Target, the phosphate-specific transport system accessory protein PhoU from Cyanophyceae: MTISYSLNESKQFKHRSRRLEQDLLLMGALVEQSFRLAHSSLFQREIGAAEQIPQIDRKIDRFYHQIEIECAELMAIVSPAAQDLRRLSAFMQMVRDLERIGDYAKDISEISLKLFPYPVAHPCLPAIEQMSHHARAMLEASLAALSNLDGTAGPTVHKLDDVVDRAYDEIYQTLASQRNLQGSVEPTILLALTIRHLERMADHATNIAYRVTFIVTGSRKLVKDKGNG

Starting binder, a nanobody: QVQLVESGGGLVQAGGSLRLSCAASGSIGRINQMGWYRQAPGKERELVAAILSSGYTYYADSVKGRFTISRDNAKNTVYLQMNSLKPEDTAVYYCNFAIRRRSGGVTYNEQYWGKGTPVTVSS

Predicted starting complex, target first:
Amino acid sequence: MTISYSLNESKQFKHRSRRLEQDLLLMGALVEQSFRLAHSSLFQREIGAAEQIPQIDRKIDRFYHQIEIECAELMAIVSPAAQDLRRLSAFMQMVRDLERIGDYAKDISEISLKLFPYPVAHPCLPAIEQMSHHARAMLEASLAALSNLDGTAGPTVHKLDDVVDRAYDEIYQTLASQRNLQGSVEPTILLALTIRHLERMADHATNIAYRVTFIVTGSRKLVKDKGNG
Amino acid sequence: QVQLVESGGGLVQAGGSLRLSCAASGSIGRINQMGWYRQAPGKERELVAAILSSGYTYYADSVKGRFTISRDNAKNTVYLQMNSLKPEDTAVYYCNFAIRRRSGGVTYNEQYWGKGTPVTVSS
Repeated sequence: MTISYSLNESKQFKHRSRRLEQDLLLMGALVEQSFRLAHSSLFQREIGAAEQIPQIDRKIDRFYHQIEIECAELMAIVSPAAQDLRRLSAFMQMVRDLERIGDYAKDISEISLKLFPYPVAHPCLPAIEQMSHHARAMLEASLAALSNLDGTAGPTVHKLDDVVDRAYDEIYQTLASQRNLQGSVEPTILLALTIRHLERMADHATNIAYRVTFIVTGSRKLVKDKGNG
Repeated sequence: QVQLVESGGGLVQAGGSLRLSCAASGSIGRINQMGWYRQAPGKERELVAAILSSGYTYYADSVKGRFTISRDNAKNTVYLQMNSLKPEDTAVYYCNFAIRRRSGGVTYNEQYWGKGTPVTVSS
């Protein structure tokens, strides 16, 4: 096969890749919006906010398929530069991370609807709300890193992930040791699922930050943040 | 530091109506939710209706179309209009306010309860 390398083909590839990045950021904004609405529904008891999430989730699903197809089409172009392959590879991973965060936000909103009728506010809710604030901050930081192409954000996001992981362990132990005063264990089960969802969301947000580092540096790991590098 | 005072309960014939009211007094911060729960003998307390700070309303399936929740924010008062009452609506009705608090850098919802007002619907 004779490779036809032209300025017009290079400009088209560059334009499509730039639009792909913009679509990824738009998808990220929708995921952040779903996360914010789920947070409000559960912790502020604003269960009306959960009604908006199915429509947003359909938009997220459309972006997911659209970006996945475009990534595959751009990767089929013969002889893309190595930087372009890193970018496309990272985008394919990030769109999956974002879709997962959106799914967990929807799951949390469904939990909020089940918890709403229970007459006693669970004592773990304030700690879980703080965990949710941290996970939301991680998503925002990772999307800002993507928008700015900031390959140095990973260590900060990773430190917040450690905070979320510790909160998970502490809240889990508290939930496991509680007695059910209402004769039902459902609230405890639902909150155990909630902290698992938040921990997963935080993990996916951290992955996004690592993918930005990969785009910038070619490294899959944050070796520069540890004492040796 | 918050007191809830309920009124309007009593004995009524099936098909009748009652209007419950509940006023809050004391150190009332940001009210996220006002609502009514009920508890029949031998049963768990269940949510009947709620009105959120946004104006969003919730009704249990068993009361939809028969009960209407409303509020007067100036008086920190919630109302439950109960129409087409049935014997299965017989319960003690409890007023509930969820108030948003901040302590030690942490925000949370604090639940306040009235003492309850009995409602008996005779057949």

The site spans helices and loops of PhoU. One part, from Phe43 to Glu51, mixes charged and nonpolar side chains. Another presents a hydrophobic stretch from Phe116 to Val120, followed by a helix bearing Pro126 and Glu129. The nanobody meets this surface with its three CDR loops and several framework residues, numbered here sequentially rather than by an antibody scheme. All structures and binding effects are computed, not measured.

Trial 1 puts proline in place of Arg100 and serine in place of Gln111, both in CDR3. Arg100 hydrogen-bonds to the backbone of target Phe43 and forms a salt bridge with Glu129, while Gln111 only grazes target Arg45 and Ala121. Predicted affinity is lower, and the starting design stays. The variant has no reliable pose. Proline may restrict the loop unfavorably, but its effect cannot be separated from the serine's.

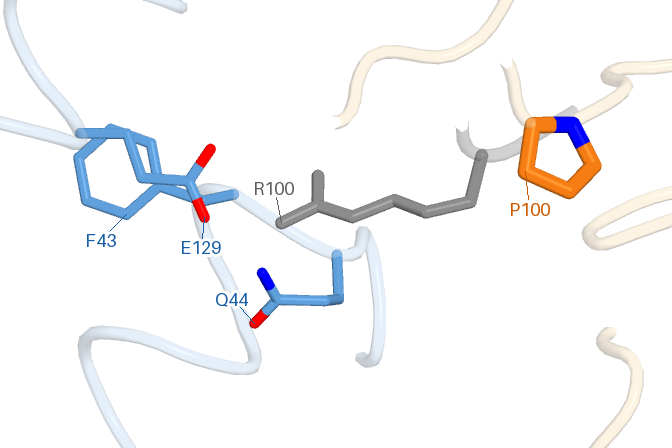
Proline (orange) in place of Arg100 (gray), with target Phe43, Gln44 and Glu129 in blue. In every panel, a dashed line is a polar contact in that particular model; the discussion ignores those that don't recur across predictions.

Trial 2 tries serine in place of Gly29, a CDR1 residue with no lasting target contact. Predicted affinity is much higher, making this the best design so far. Ser29 makes no lasting contact either, although binder Tyr58 now rests against target Ile47. That hardly explains so large a gain; serine, being less flexible than glycine, may steady the loop.

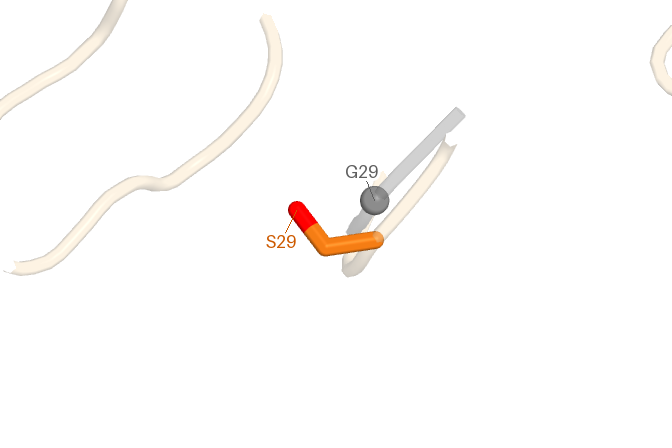
Serine in place of Gly29, with no target residue near enough to draw.

In trial 3, CDR2 takes methionine in place of Tyr58, whose ring lies against target Ile47 and Phe116. The result is a much lower predicted affinity, and tyrosine stays. No trustworthy pose emerges. A flexible methionine probably cannot reproduce the broad, flat surface that the ring offers these two hydrophobic residues.

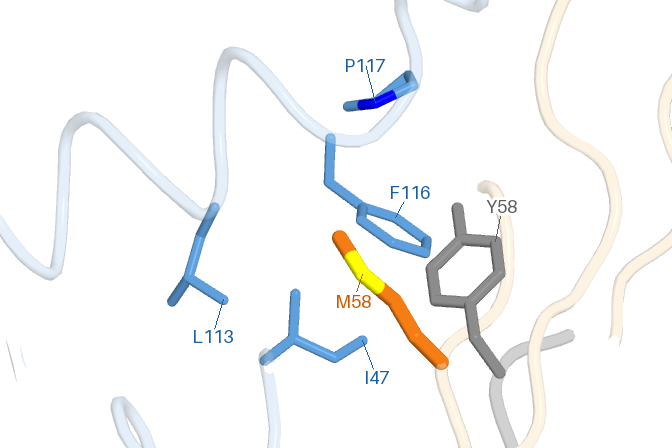
Methionine in place of Tyr58, with target Ile47, Leu113, Phe116 and Pro117.

Trial 4 introduces asparagine in place of Ser54, a CDR2 residue that hydrogen-bonds to target Glu46. Predicted affinity is far lower than for the best design so far, so the mutation is dropped. The variant cannot be placed with confidence. Asparagine can also donate hydrogen bonds, which suggests that its size or geometry is the difficulty.

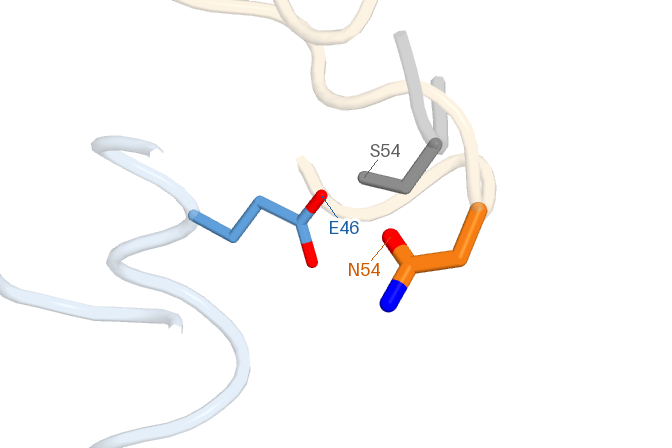
Asparagine in place of Ser54, beside target Glu46.

Trial 5 has phenylalanine in place of Tyr56. This CDR2 tyrosine lies on target Ile47, Gly48 and Glu51 and hydrogen-bonds to Glu51. Predicted affinity comes out lower, and Tyr56 is retained. Phenylalanine touches the same three residues but lacks the hydrogen bond, so the hydroxyl's pairing with the carboxylate appears to be worth keeping.

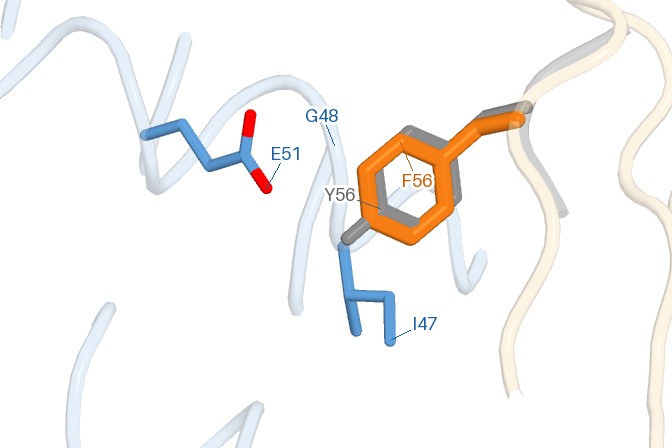
Phenylalanine in place of Tyr56, with target Ile47, Gly48 and Glu51.

Trial 6 combines two CDR3 mutations, proline in place of Arg102 and leucine in place of Asn109. Arg102 has no consistent target partner, and Asn109 hydrogen-bonds to the backbone of target Phe43. Together they give a higher predicted affinity, and both are carried forward with Ser29.

Pro102 has no consistent partner either, while Leu109 leans on target Arg45. Elsewhere, the backbone of binder Gly105 gains a hydrogen bond to target His133, and binder Val106 settles against target Glu129 and Gln130. Binder Ser54 loses its bond to Glu46, and Arg100 its links to Phe43 and Glu129, so those contacts seem dispensable in this setting. Proline may favor a loop shape that reaches the helix, and leucine may suit the nonpolar stem of the arginine, but neither can be credited alone.

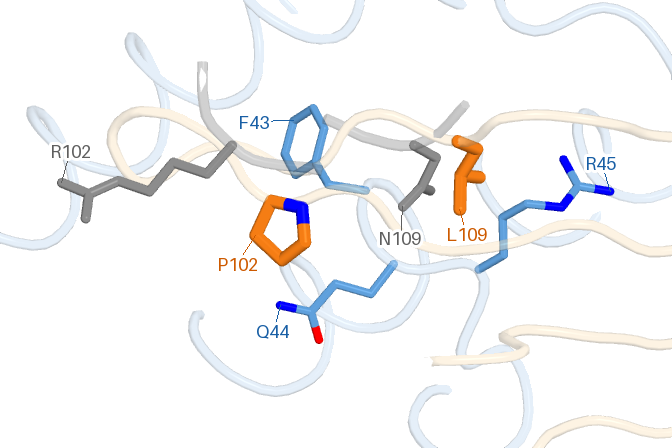
Leucine in place of Asn109 and proline in place of Arg102, with target Phe43, Gln44 and Arg45.

Trial 7 puts lysine in place of Val106 and glutamate in place of Thr107. In CDR3, the valine rests on target Glu129 and Gln130, and the threonine hydrogen-bonds to Glu129 through both backbone and side chain. Predicted affinity is much lower, and neither mutation is kept. Neither new residue holds a steady contact. Binder Gly105, Tyr108 and Tyr37 also lose their contacts with target His133, Pro126 and Pro119, respectively, though Gln111 gains a hold on target Val120. The loop seems to lift off the helix, perhaps partly because Glu129 repels the new glutamate.

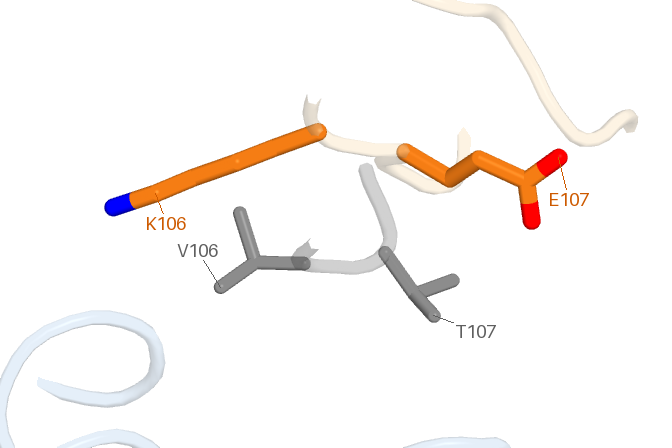
Lysine in place of Val106 and glutamate in place of Thr107, with the old binder laid onto the new pose and no target residue near enough to draw.

Trial 8 pairs tyrosine in place of Leu52 with isoleucine in place of Thr107. Leu52, in CDR2, touches target Glu46 and Phe116, and Thr107 makes its hydrogen bonds to Glu129. This pair has a far lower predicted affinity and is set aside. Without a dependable pose the cause is uncertain: tyrosine may be too bulky for the leucine's space, and isoleucine has no hydroxyl to offer Glu129.

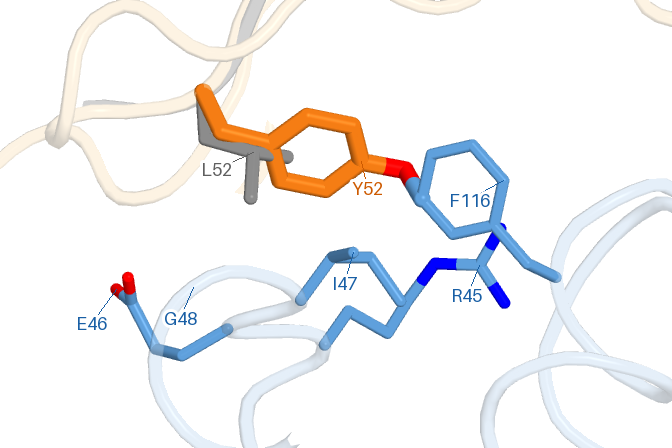
Tyrosine in place of Leu52, with target Arg45, Glu46, Ile47, Gly48 and Phe116.

Trial 9 uses alanine in place of Gln33 and glycine in place of Val106. From CDR1, Gln33 hydrogen-bonds to target Arg45 and lies against Phe116, while Val106 covers target Glu129 and Gln130. Predicted affinity ends up much lower, leaving the best design so far unchanged. The pose is unresolved. Both mutations strip away atoms that touch the target, and either or both could be responsible.

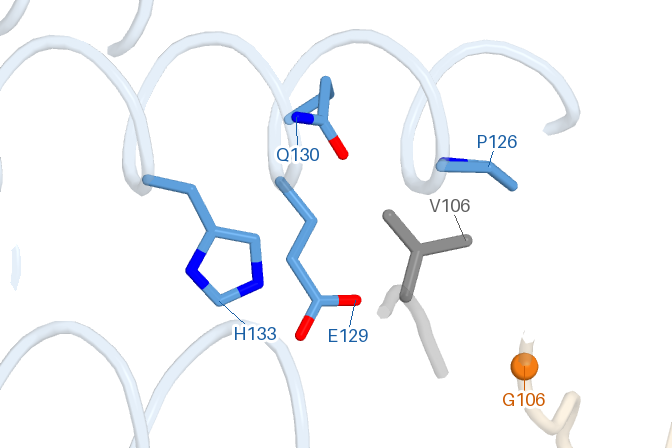
Glycine in place of Val106, laid onto the earlier design's pose, with target Pro126, Glu129, Gln130 and His133.

Trial 10 brings glutamate in place of Tyr56 and tyrosine in place of Thr107. The old residues hydrogen-bond to target Glu51 and Glu129, respectively, and the Tyr56 ring also covers Ile47 and Gly48. With predicted affinity far lower, both mutations are discarded. Glu56 sits near the like charge of target Glu51, and Tyr107 only brushes target Gln44, Glu129 and His133. Binder Leu52, Gly105 and Val106 lose contacts, while Tyr37, Tyr108 and the binder's own Arg45 gain others. Charge repulsion and the missing bonds to both target glutamates are plausible causes.

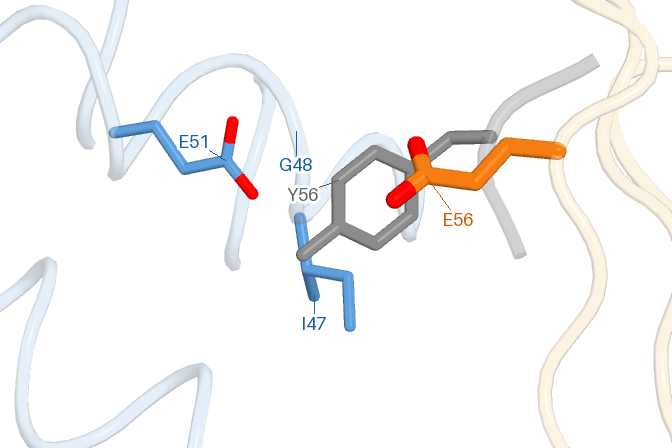
Glutamate in place of Tyr56, with target Ile47, Gly48 and Glu51.

Trial 11 sets valine in place of Ala98 and tyrosine in place of Arg101. Neither of the old CDR3 residues touches the target consistently. Predicted affinity is higher, and both mutations join the best design so far. Val98 now meets target Val120, as do binder Leu109 and Gln111, and the Gln111 hydrogen bond moves from the backbone of target Pro119 to that of Val120. The larger side chain may complete a small hydrophobic cluster. Tyr101 has no steady contact, though it could contribute indirectly.

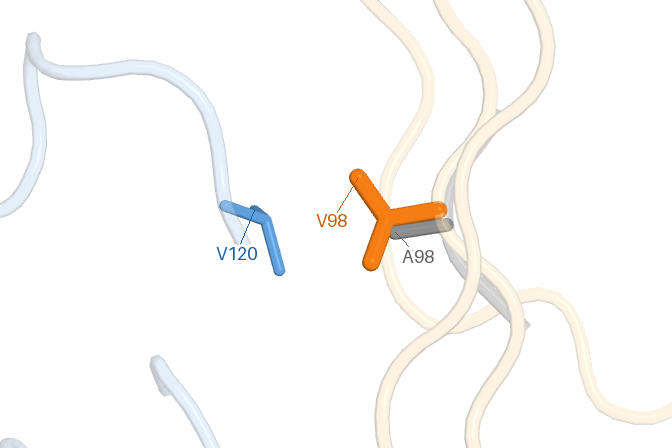
Valine in place of Ala98, beside target Val120.

Trial 12 tests tryptophan in place of Asn32 and leucine in place of Arg100. Both old residues engage target Gln44: Asn32, in CDR1, hydrogen-bonds to its backbone, and Arg100 rests against it. A much lower predicted affinity follows, so the pair is dropped. The variant has no reliable placement. Tryptophan may crowd a spot suited to a small polar group, and leucine removes a positive charge near acidic target residues, but the two effects are not separated.

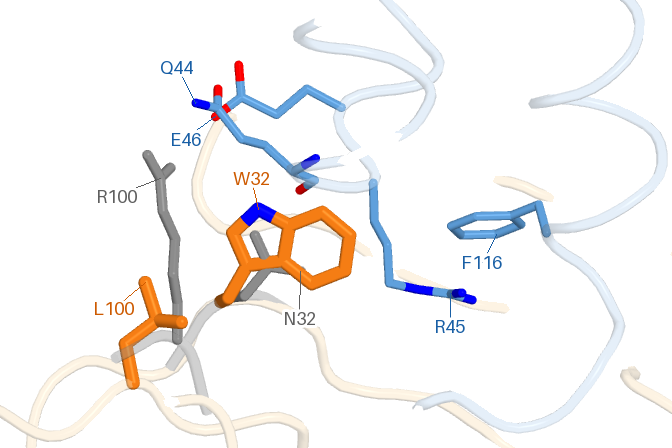
Tryptophan in place of Asn32 and leucine in place of Arg100, laid onto the earlier design's pose, with target Gln44, Arg45, Glu46 and Phe116.

In trial 13, CDR3 takes leucine in place of Gly105 and tyrosine in place of Gln111. The Gly105 backbone hydrogen-bonds to target His133, while Gln111 touches target Val120 and bonds to its backbone. Predicted affinity is about the same, and the mutations are not adopted. Leu105 keeps the backbone bond and adds packing against His133. Tyr111 hydrogen-bonds to target Arg45 and lies along Pro119, Val120 and Ala121. Binder Tyr37, Arg100 and Val106 gain contacts too, but Val98 and Leu109 lose theirs with Val120, so the gains and losses may cancel.

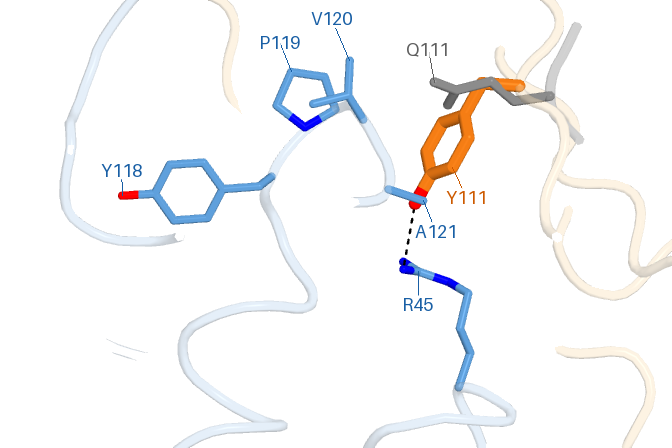
Tyrosine in place of Gln111, with target Arg45, Tyr118, Pro119, Val120 and Ala121.

Trial 14 puts glutamate in place of Ala50 and methionine in place of Leu52. Both CDR2 residues touch target Phe116, and Leu52 also meets Glu46. Predicted affinity is far lower, and both original residues stay. No pose can be trusted here. Burying a carboxylate against Phe116 would probably be costly, though methionine may also fit less well than leucine.

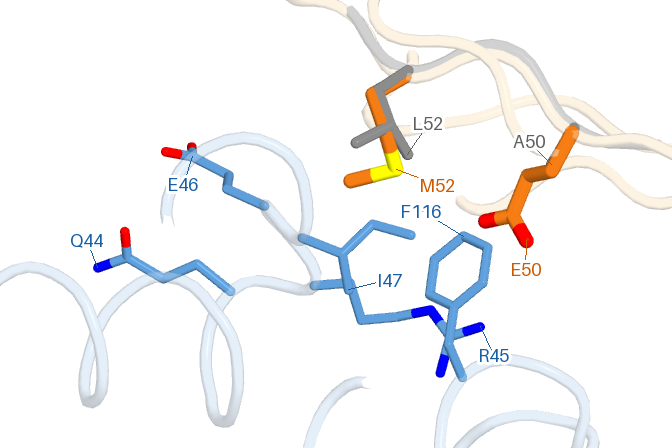
Methionine in place of Leu52 and glutamate in place of Ala50, laid onto the earlier design's pose, with target Gln44, Arg45, Glu46, Ile47 and Phe116.

The best design overall comes from trial 11 and differs from the start by Ser29, Val98, Tyr101, Pro102 and Leu109. Its predicted affinity is much higher than the starting nanobody's, and its interface is modelled with confidence.

Final sequence: QVQLVESGGGLVQAGGSLRLSCAASGSISRINQMGWYRQAPGKERELVAAILSSGYTYYADSVKGRFTISRDNAKNTVYLQMNSLKPEDTAVYYCNFVIRYPSGGVTYLEQYWGKGTPVTVSS

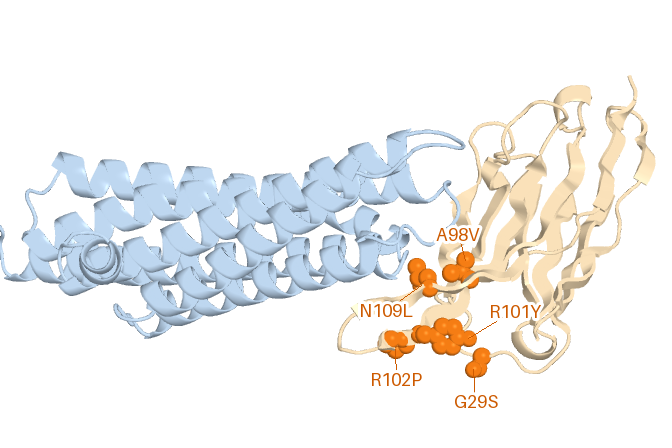
The whole final complex, with the target pale blue, the binder pale orange and the side chains that differ from the start as orange spheres.

For this target, the predictions favor an uncharged, largely nonpolar surround for PhoU Phe116, supplied by binder Gln33, Leu47, Ala50, Leu52 and an aromatic Tyr58. They favor hydroxyl groups facing the target's glutamates, with Tyr56 at Glu51 and, less certainly, Thr107 at Glu129. Binder Asn32 and Gln33 provide amides for hydrogen bonds to the target's Gln44 backbone and Arg45. In CDR3, the favored design has nonpolar Val98 and Leu109 around target Val120, and Gly105 through Tyr108 along the helix from Pro126 to His133, while framework Tyr37 and Trp113 cover target Pro119. Serine is strongly preferred to glycine at binder position 29, despite making no steady contact.

The predictions disfavor methionine at binder position 58, asparagine at 54 and removal of the Tyr56 hydroxyl. On the weaker evidence of paired mutations, they also argue against acidic side chains facing target Glu51, Glu129 or Phe116, bulky rings at binder positions 32, 52 and 107, and lysine or glycine at 106. Pairs that replace Arg100 fare poorly as well, and extra contacts do not by themselves bring a higher predicted affinity.